User: The target is an HxlR family transcriptional regulator from Gammaproteobacteria: MSVFSEPAEVKKNVLATRLRNGETFDATCPSRRLLSHLTSRWGTLTLITLLDGTHRFGELKRKMGGINERMLIKTLKELESTSLVHRKVYPVLPPHTEYALTAQGREAAAHIERLTDWISNHIDGT

The starting design is a 64-residue minibinder: SDDDLTPEQRALLDAFRAGMRFLRDNPGKTADDFYEAQPDEPLKAIALIVKPLMYVYEFLRRNQ

Structure prediction before any mutation:
């Protein structure tokens, strides 16, 4: 008759729980590989840049300075494969493509931005 | 202020400072090089998080 489950928003410290269970972020761990794709130099910079809104490929390339076309293509494919970025192709001539953050991509990018700000405040203030 | 930082926060800042020192002392090296240079898995785990933050920090400061 009773409900045995508690209102457990207790996914608290899911990462900490996994570490306690012997799970680590070694190179072969699926979590480590996912993090590597999400935390690459160009992956992170792309996420941060897209916080400003939807961008065409050329706009991203210009704003990210120093990235070559091949690397940006690779980066965007990786971010799409992890559902952090959405690609939209417009049926015009010539076709053009725009990239935007998904909801999860925006959340991830916002966390990265907040961490960077927090670090800057501790480094520049001290 | 940096009073009352948790051990995790302190470790993150220490790793970030070490990463920035690494870049300063090794022109031409990158945050990826810093990550790869860490001697064990716990330090690599922290550096994995620090690595993107180093890139973002440098990018934003250079665009000032």
């Amino acid at each position: 008759m009773s409900v045995f489950s508690e209102p457990a928003e207790v996914k608290k410290n899911v990462l900490a729980t996994r570490l306690r269970n012997g799970e680590t972020f070694d190179a072969t761990c699926p979590s480590r590989r996912l993090l590597s794709h999400l935390t690459s130099r160009w992956g992170t910079l792309t996420l941060i840049t897209l916080l400003d809104g939807t961008h065409r490929f050329g706009e991203l390339k210009r704003k990210m300075g120093g990235i070559n076309e091949r690397m940006l293509i690779k980066t965007l494919k990786e971010l799409e494969s992890t559902s952090l970025v959405h690609r939209k192709v417009y049926p015009v001539l010539p076709p053009h493509t725009e990239y935007a953050l998904t909801a999860q991509g925006r959340e991830a990018a916002a966390h990265i931005e907040r961490l960077t700000d927090w670090i800057s405040n501790h480094i520049d203030g001290t | 202020s940096d009073d009352d930082l948790t051990p995790e926060q302190r470790a993150l800042l220490d790793a970030f400072r070490a990463g920035m020192r690494f870049l300063r002392d090794n022109p031409g090296k990158t945050a990826d090089d810093f990550y790869e240079a860490q001697p064990d898995e716990p330090l690599k785990a922290i550096a994995l998080i620090v690595k993107p933050l180093m890139y973002v920090y440098e990018f934003l400061r250079r665009n000032q």

Where do they meet?

Advisor: At a largely helical site. Binder helix 1 lies against target Trp118, Ile119, His122 and Ile123. Helix 3 covers a patch including target Leu35, Thr39, Leu45, Ile48 and Thr116. All structures and effects of swaps here are computed predictions, not measurements.

User: Is a candidate with tyrosine in place of the binder's Leu5 and glutamine in place of its Arg17 predicted to bind more weakly?

Advisor: Yes, far more weakly. In the parent sequence, the best design so far, loop residue Leu5 rests on target Trp118 and helix 1's Arg17 on target Ile123. The candidate cannot be placed reliably, so contacts cannot explain the loss.

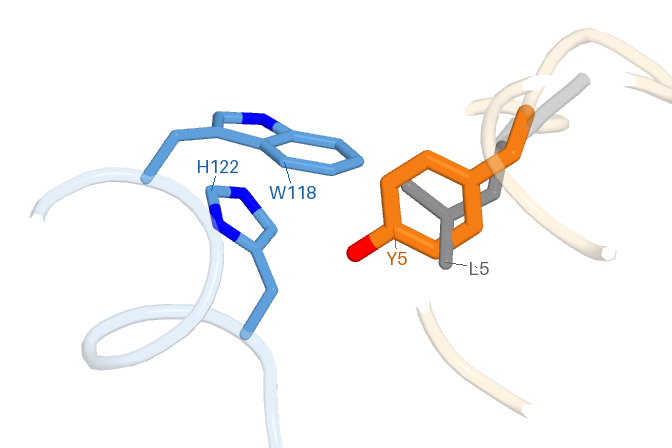
Tyrosine in place of Leu5 near target Trp118 and His122, with the old side chain gray, the new orange and target residues blue. In every panel, a dashed line is a polar contact in that particular model; some don't hold up in repeat predictions, and the text doesn't count them.

User: Is predicted binding impaired by proline in place of Leu13 and glutamate in place of Arg17?

Advisor: Yes, severely. Leu13 normally nestles against target Trp118, Ile119 and His122. No dependable pose emerges; proline may disrupt helix 1, though the charge reversal could also contribute.

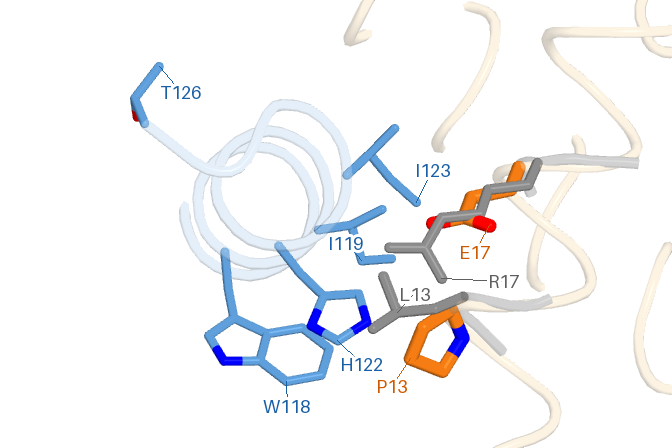
Proline in place of Leu13 and glutamate in place of Arg17, near target Trp118 and Ile123.

User: Predict how affinity shifts with tryptophan in place of Phe59 and arginine in place of Leu60.

Advisor: Predicted affinity rises, and this becomes the parent sequence. On helix 3, tryptophan keeps phenylalanine's contact with target Leu45, adds target Met64 and hydrogen-bonds to its backbone. Leu60 only grazes target Thr116, whereas arginine forms salt bridges with target Glu113 and Asp117. The binder also shifts. Either swap could supply the gain.

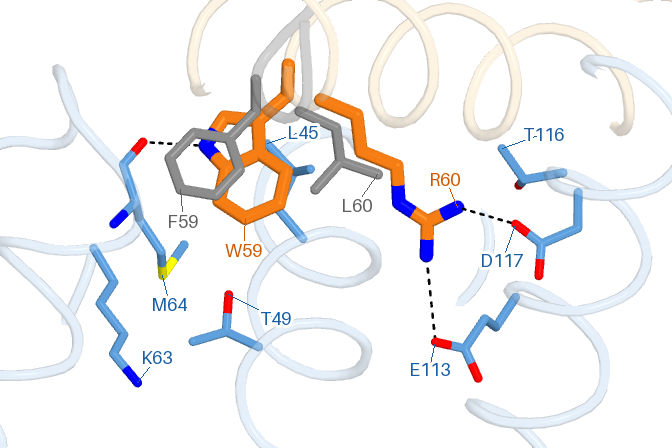
Tryptophan in place of Phe59 and arginine in place of Leu60, near target Met64, Glu113 and Asp117.

User: Is glutamate in place of Gln9, with aspartate in place of Tyr57, a predicted improvement or regression?

Advisor: A regression. Position 9, on helix 1, still meets target Trp118, but on helix 3 aspartate hardly reaches target Ser120, where tyrosine rests. A short acid probably suits this acidic stretch poorly.

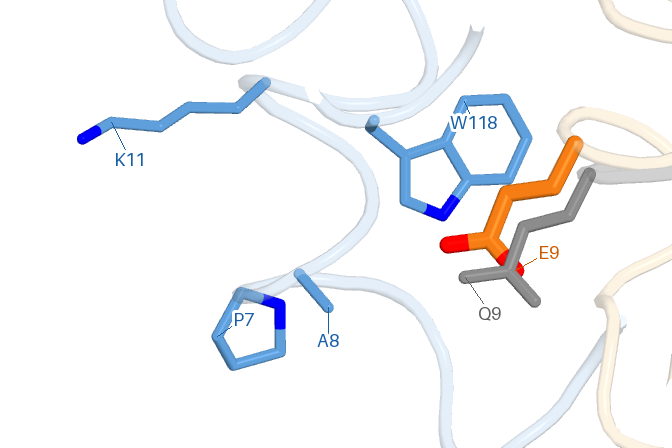
Glutamate in place of Gln9, near target Lys11 and Trp118.

User: Claim: phenylalanine in place of both Arg17 and Tyr35 leaves predicted binding about equal. True or false?

Advisor: False; it is predicted to be worse. Position 17 still touches target Ile123, and position 35, on helix 2, has no stable contact either way. The contacts leave this unexplained.

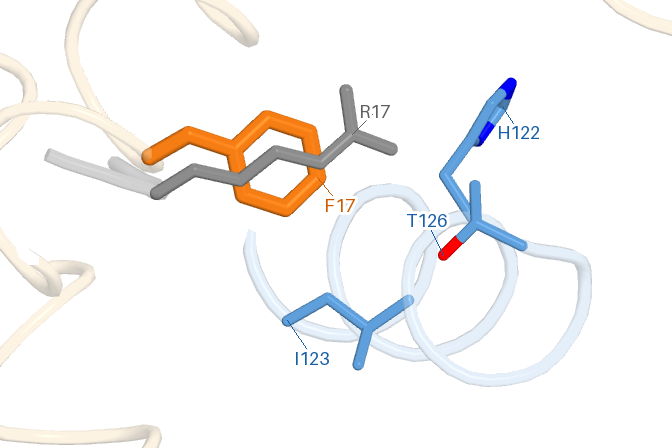
Phenylalanine in place of Arg17, near target His122 and Ile123.

User: Should I expect weaker binding with tyrosine in place of Gln9, serine in place of Phe16 and alanine in place of Leu53?

Advisor: Yes, expect much weaker binding. As the binder moves, position 9 nearly leaves target Trp118, position 16 loses target Ile123, and position 53 trades target Leu115 and Ile119 for Thr116. Smaller side chains probably cover this hydrophobic surface poorly.

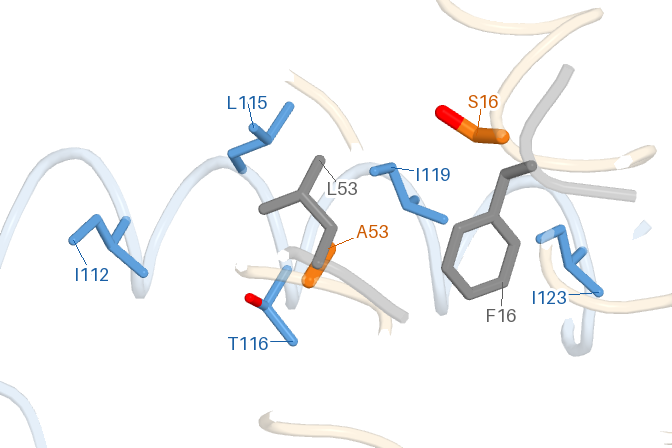
Alanine in place of Leu53 and serine in place of Phe16, near target Leu115, Ile119 and Ile123.

User: Do serine in place of Leu43, lysine in place of Ala45 and methionine in place of Leu48 impair predicted binding?

Advisor: No, it is roughly preserved, and the parent sequence stays. All three sit on helix 3. Neither Ser43 nor Lys45 holds a contact. Methionine keeps target Thr39 but drops target Arg18 and Leu35, suggesting some tolerance here.

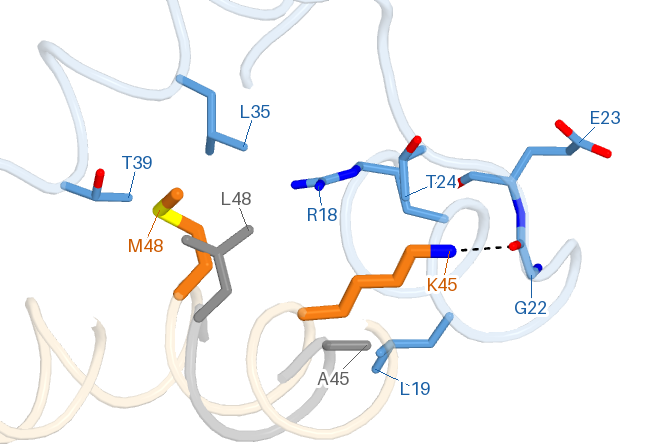
Methionine in place of Leu48 and lysine in place of Ala45, near target Arg18, Leu35 and Thr39.

User: Which way does predicted affinity move with phenylalanine in place of both Arg17 and Val56?

Advisor: Sharply downward. Position 17 keeps target Ile123. Val56 fits against target Ile48 and Thr116; the ring also reaches target Ile112 and Glu113, but the binder shifts and its Arg60 loses the Glu113 bridge. Crowding is plausible.

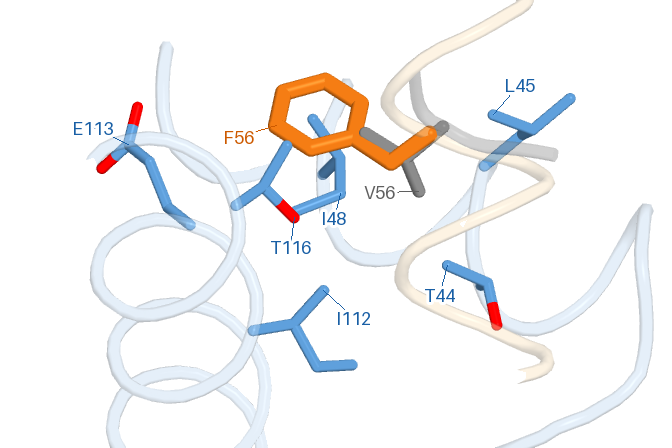
Phenylalanine in place of Val56, near target Ile48, Glu113 and Thr116.

User: Predicted improvement or regression: glutamate in place of Asp2, lysine in place of Ala45 and leucine in place of Glu58?

Advisor: An improvement, and all three carry forward. Loop position 2 still brushes target His122, position 45 loses a faint touch on target Arg18, and position 58 has no lasting contact. These contacts don't account for the gain.

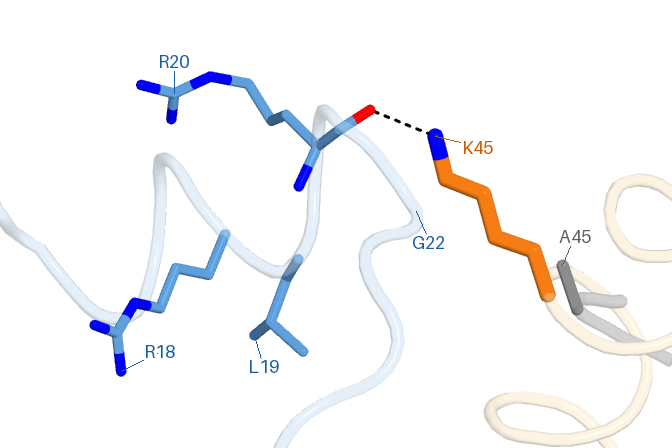
Lysine in place of Ala45, near target Arg18 and Leu19.

User: Claim: alanine in place of both Val50 and Pro52 leaves predicted binding unchanged. True or false?

Advisor: False; it is predicted to improve, and both join the parent sequence. Position 50 stays off the target, while position 52 keeps target Thr39 and loses Thr44, which binder Val56 picks up. Alanine may stabilize helix 3 better than proline or valine.

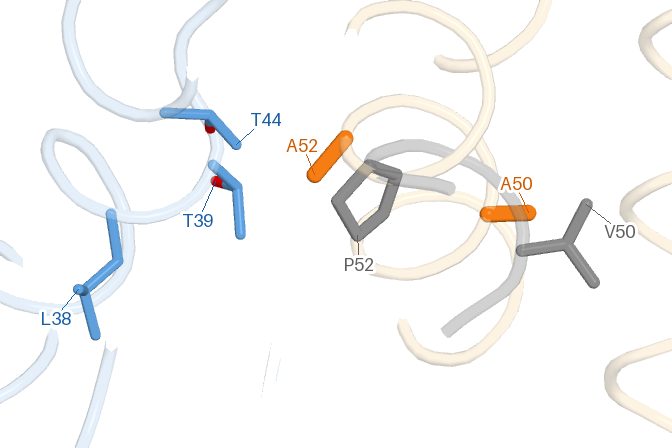
Alanine in place of Pro52 and Val50, with target Thr39 and Thr44.

User: Do glutamate in place of Tyr55 and asparagine in place of Tyr57 weaken modelled binding?

Advisor: Yes, greatly. Position 55 still meets target Arg41, but asparagine loses tyrosine's snug contact with target Ser120 and hydrogen bond to target Asp124, probably through shorter reach. The binder moves, and its Arg61 also releases Asp124.

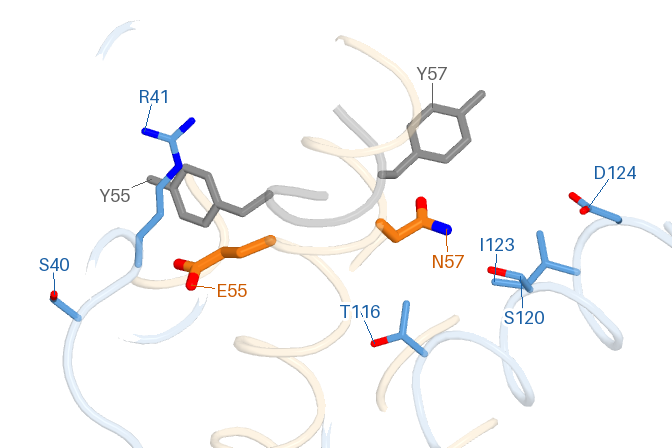
Asparagine in place of Tyr57 and glutamate in place of Tyr55, near target Arg41, Ser120 and Asp124.

User: Is predicted binding impaired by glutamate in place of Leu48, tyrosine in place of Ile49 and tryptophan in place of Val56?

Advisor: Yes, heavily. Glutamate largely abandons target Leu35 and Thr39, while tyrosine trades target Leu19 for Phe25, Arg32 and Leu35. Tryptophan touches more residues than valine, yet the binder shifts and its Tyr57 loses the bond to target Asp124. The added bulk may unseat helix 3.

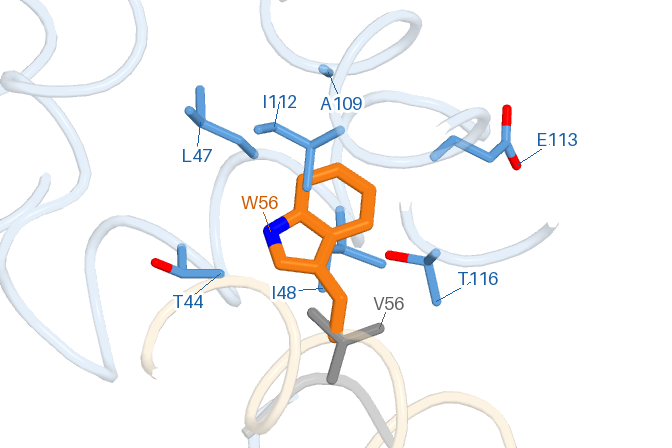
Tryptophan in place of Val56, near target Thr44, Ile48 and Ile112.

User: Predict the affinity shift for phenylalanine in place of Tyr55 and serine in place of Gln64.

Advisor: Little change is expected, so neither is kept. The ring still lies against target Arg41 and adds target Ser40, suggesting the hydroxyl is dispensable. Terminal position 64 remains unengaged.

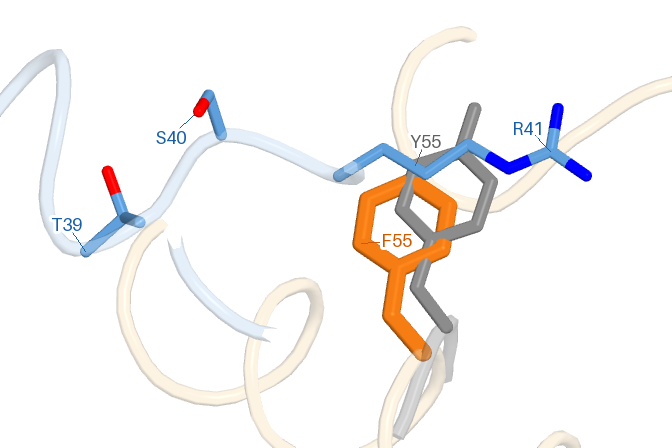
Phenylalanine in place of Tyr55, near target Ser40 and Arg41.

User: Is tyrosine in place of Leu12, with isoleucine in place of Phe16, a predicted improvement or regression?

Advisor: A regression. On helix 1, position 12 loses light touches on target Leu115 and Trp118. Isoleucine keeps target Ile119 but misses Ile123, perhaps lacking the ring's span.

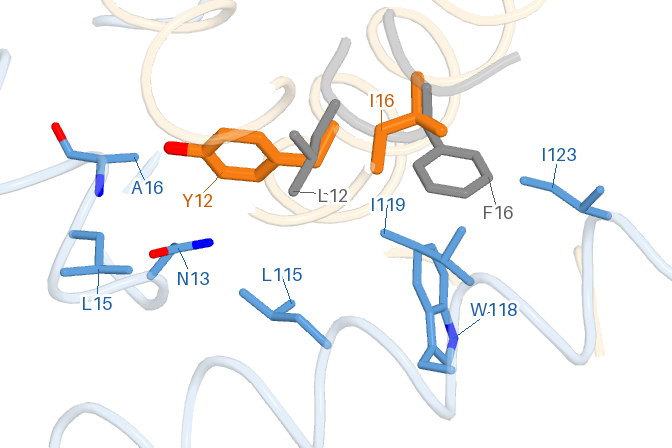
Isoleucine in place of Phe16 and tyrosine in place of Leu12, near target Trp118, Ile119 and Ile123.

User: Claim: phenylalanine in place of Trp59, with leucine in place of Arg60, matches the parent sequence. True or false?

Advisor: False; predicted binding is far worse. This reversal removes hydrogen bonds to the backbone of target Lys63 and Met64, and salt bridges to target Glu113 and Asp117. Neither replacement side chain can form such bonds.

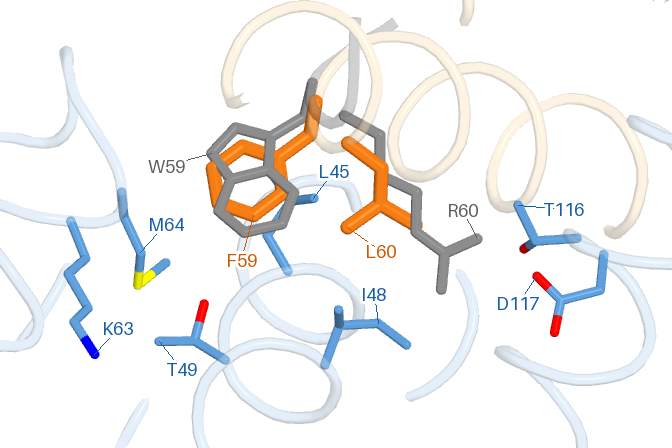
Phenylalanine in place of Trp59 and leucine in place of Arg60, near target Lys63, Met64 and Asp117.

User: Do leucine in place of Phe16 and serine in place of Val56 weaken predicted binding?

Advisor: Yes, by a lot. Leucine misses target Ile123. Serine hydrogen-bonds to target Thr116 but gives up target Thr44 and Ile48, and binder Arg60 and Arg61 each lose a salt bridge. The new polar contact apparently cannot compensate.

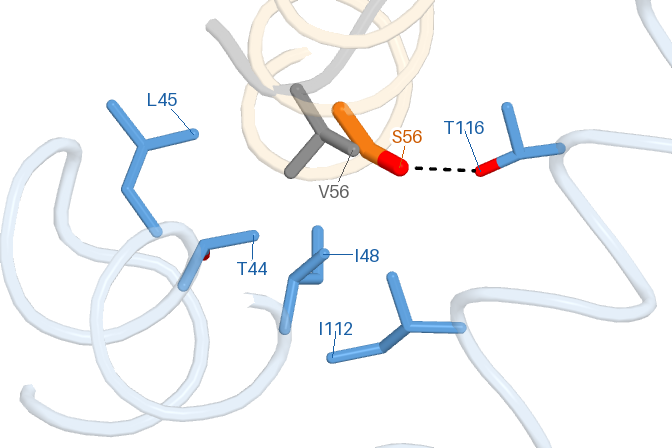
Serine in place of Val56, near target Thr44, Ile48 and Thr116.

User: Is modelled binding impaired by aspartate in place of Glu8 and glutamate in place of Lys51?

Advisor: Yes, severely. Previously unengaged, position 8 pairs with target Arg18 in an altered pose. Position 51 loses its hydrogen bond to target Thr39's backbone, probably because glutamate's side chain cannot donate one, and binder Leu48 and Ala52 also leave Thr39.

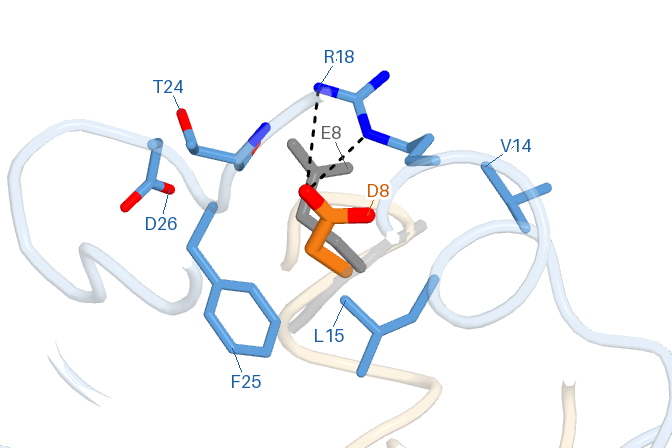
Aspartate in place of Glu8 near target Arg18 and Phe25, with the old binder laid onto the new pose.

User: Where does predicted affinity go with leucine in place of Lys51, serine in place of Ala52 and asparagine in place of Val56?

Advisor: Steeply down. In the parent sequence, these residues hold target Thr39, Thr44, Ile48 and Thr116. No trustworthy pose remains, so the cause is unresolved.

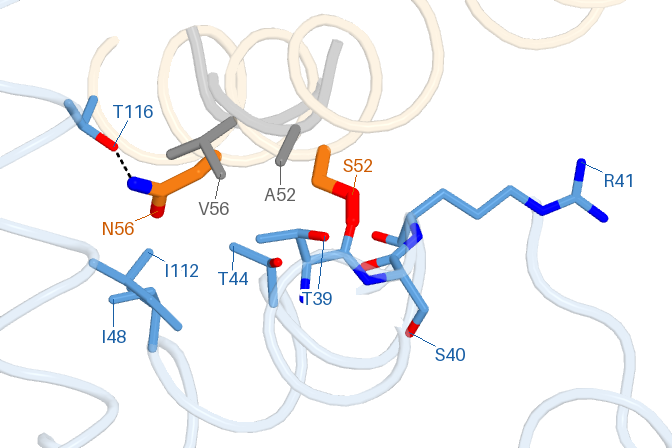
Asparagine in place of Val56 and serine in place of Ala52, near target Thr39, Thr44 and Ile48.

User: Is leucine in place of Phe16, with glutamine in place of Trp59, a predicted improvement or regression?

Advisor: A large regression. Leucine again misses target Ile123. Glutamine keeps target Leu45 but loses the backbone bonds to target Lys63 and Met64, suggesting that shape matters alongside hydrogen bonding.

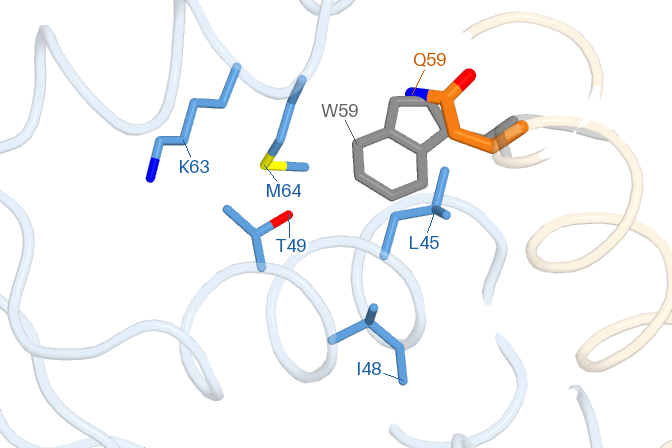
Glutamine in place of Trp59, near target Leu45, Lys63 and Met64.

User: Which design is best overall?

Advisor: The one carrying Glu2, Lys45, Ala50, Ala52, Leu58, Trp59 and Arg60, predicted to bind far better than the start: SEDDLTPEQRALLDAFRAGMRFLRDNPGKTADDFYEAQPDEPLKKIALIAKALMYVYLWRRRNQ

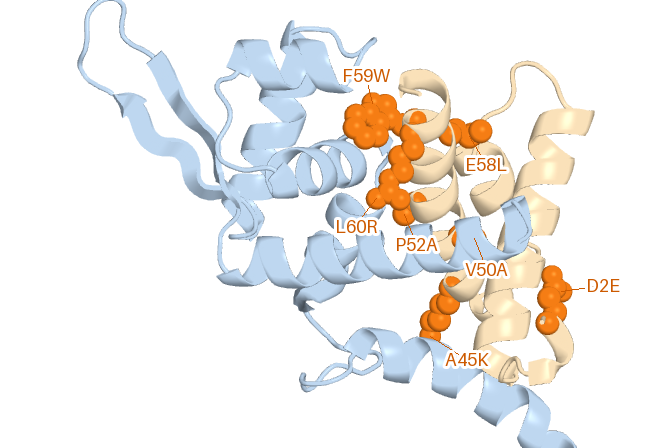
The final complex, with the target pale blue, the binder pale orange and side chains that differ from the start as orange spheres.

User: What does this target want from a binder?

Advisor: Swaps come in groups, so individual roles are inferences. On binder helix 3, the predictions favor Trp59 against target Leu45 and the Lys63–Met64 backbone, Arg60 beside target Glu113 and Asp117, and Tyr57 and Arg61 toward target Asp124. They also favor compact Val56, a ring at 55, hydrophobic residues at 48 and 53, and Lys51 and Ala52 by target Thr39. On helix 1, they favor Leu13 and Phe16 over target Trp118, Ile119 and Ile123. They disfavor bulky or polar residues at 56, smaller ones at 16, 57 or 59, an acid at 51 and proline at 13 or 52.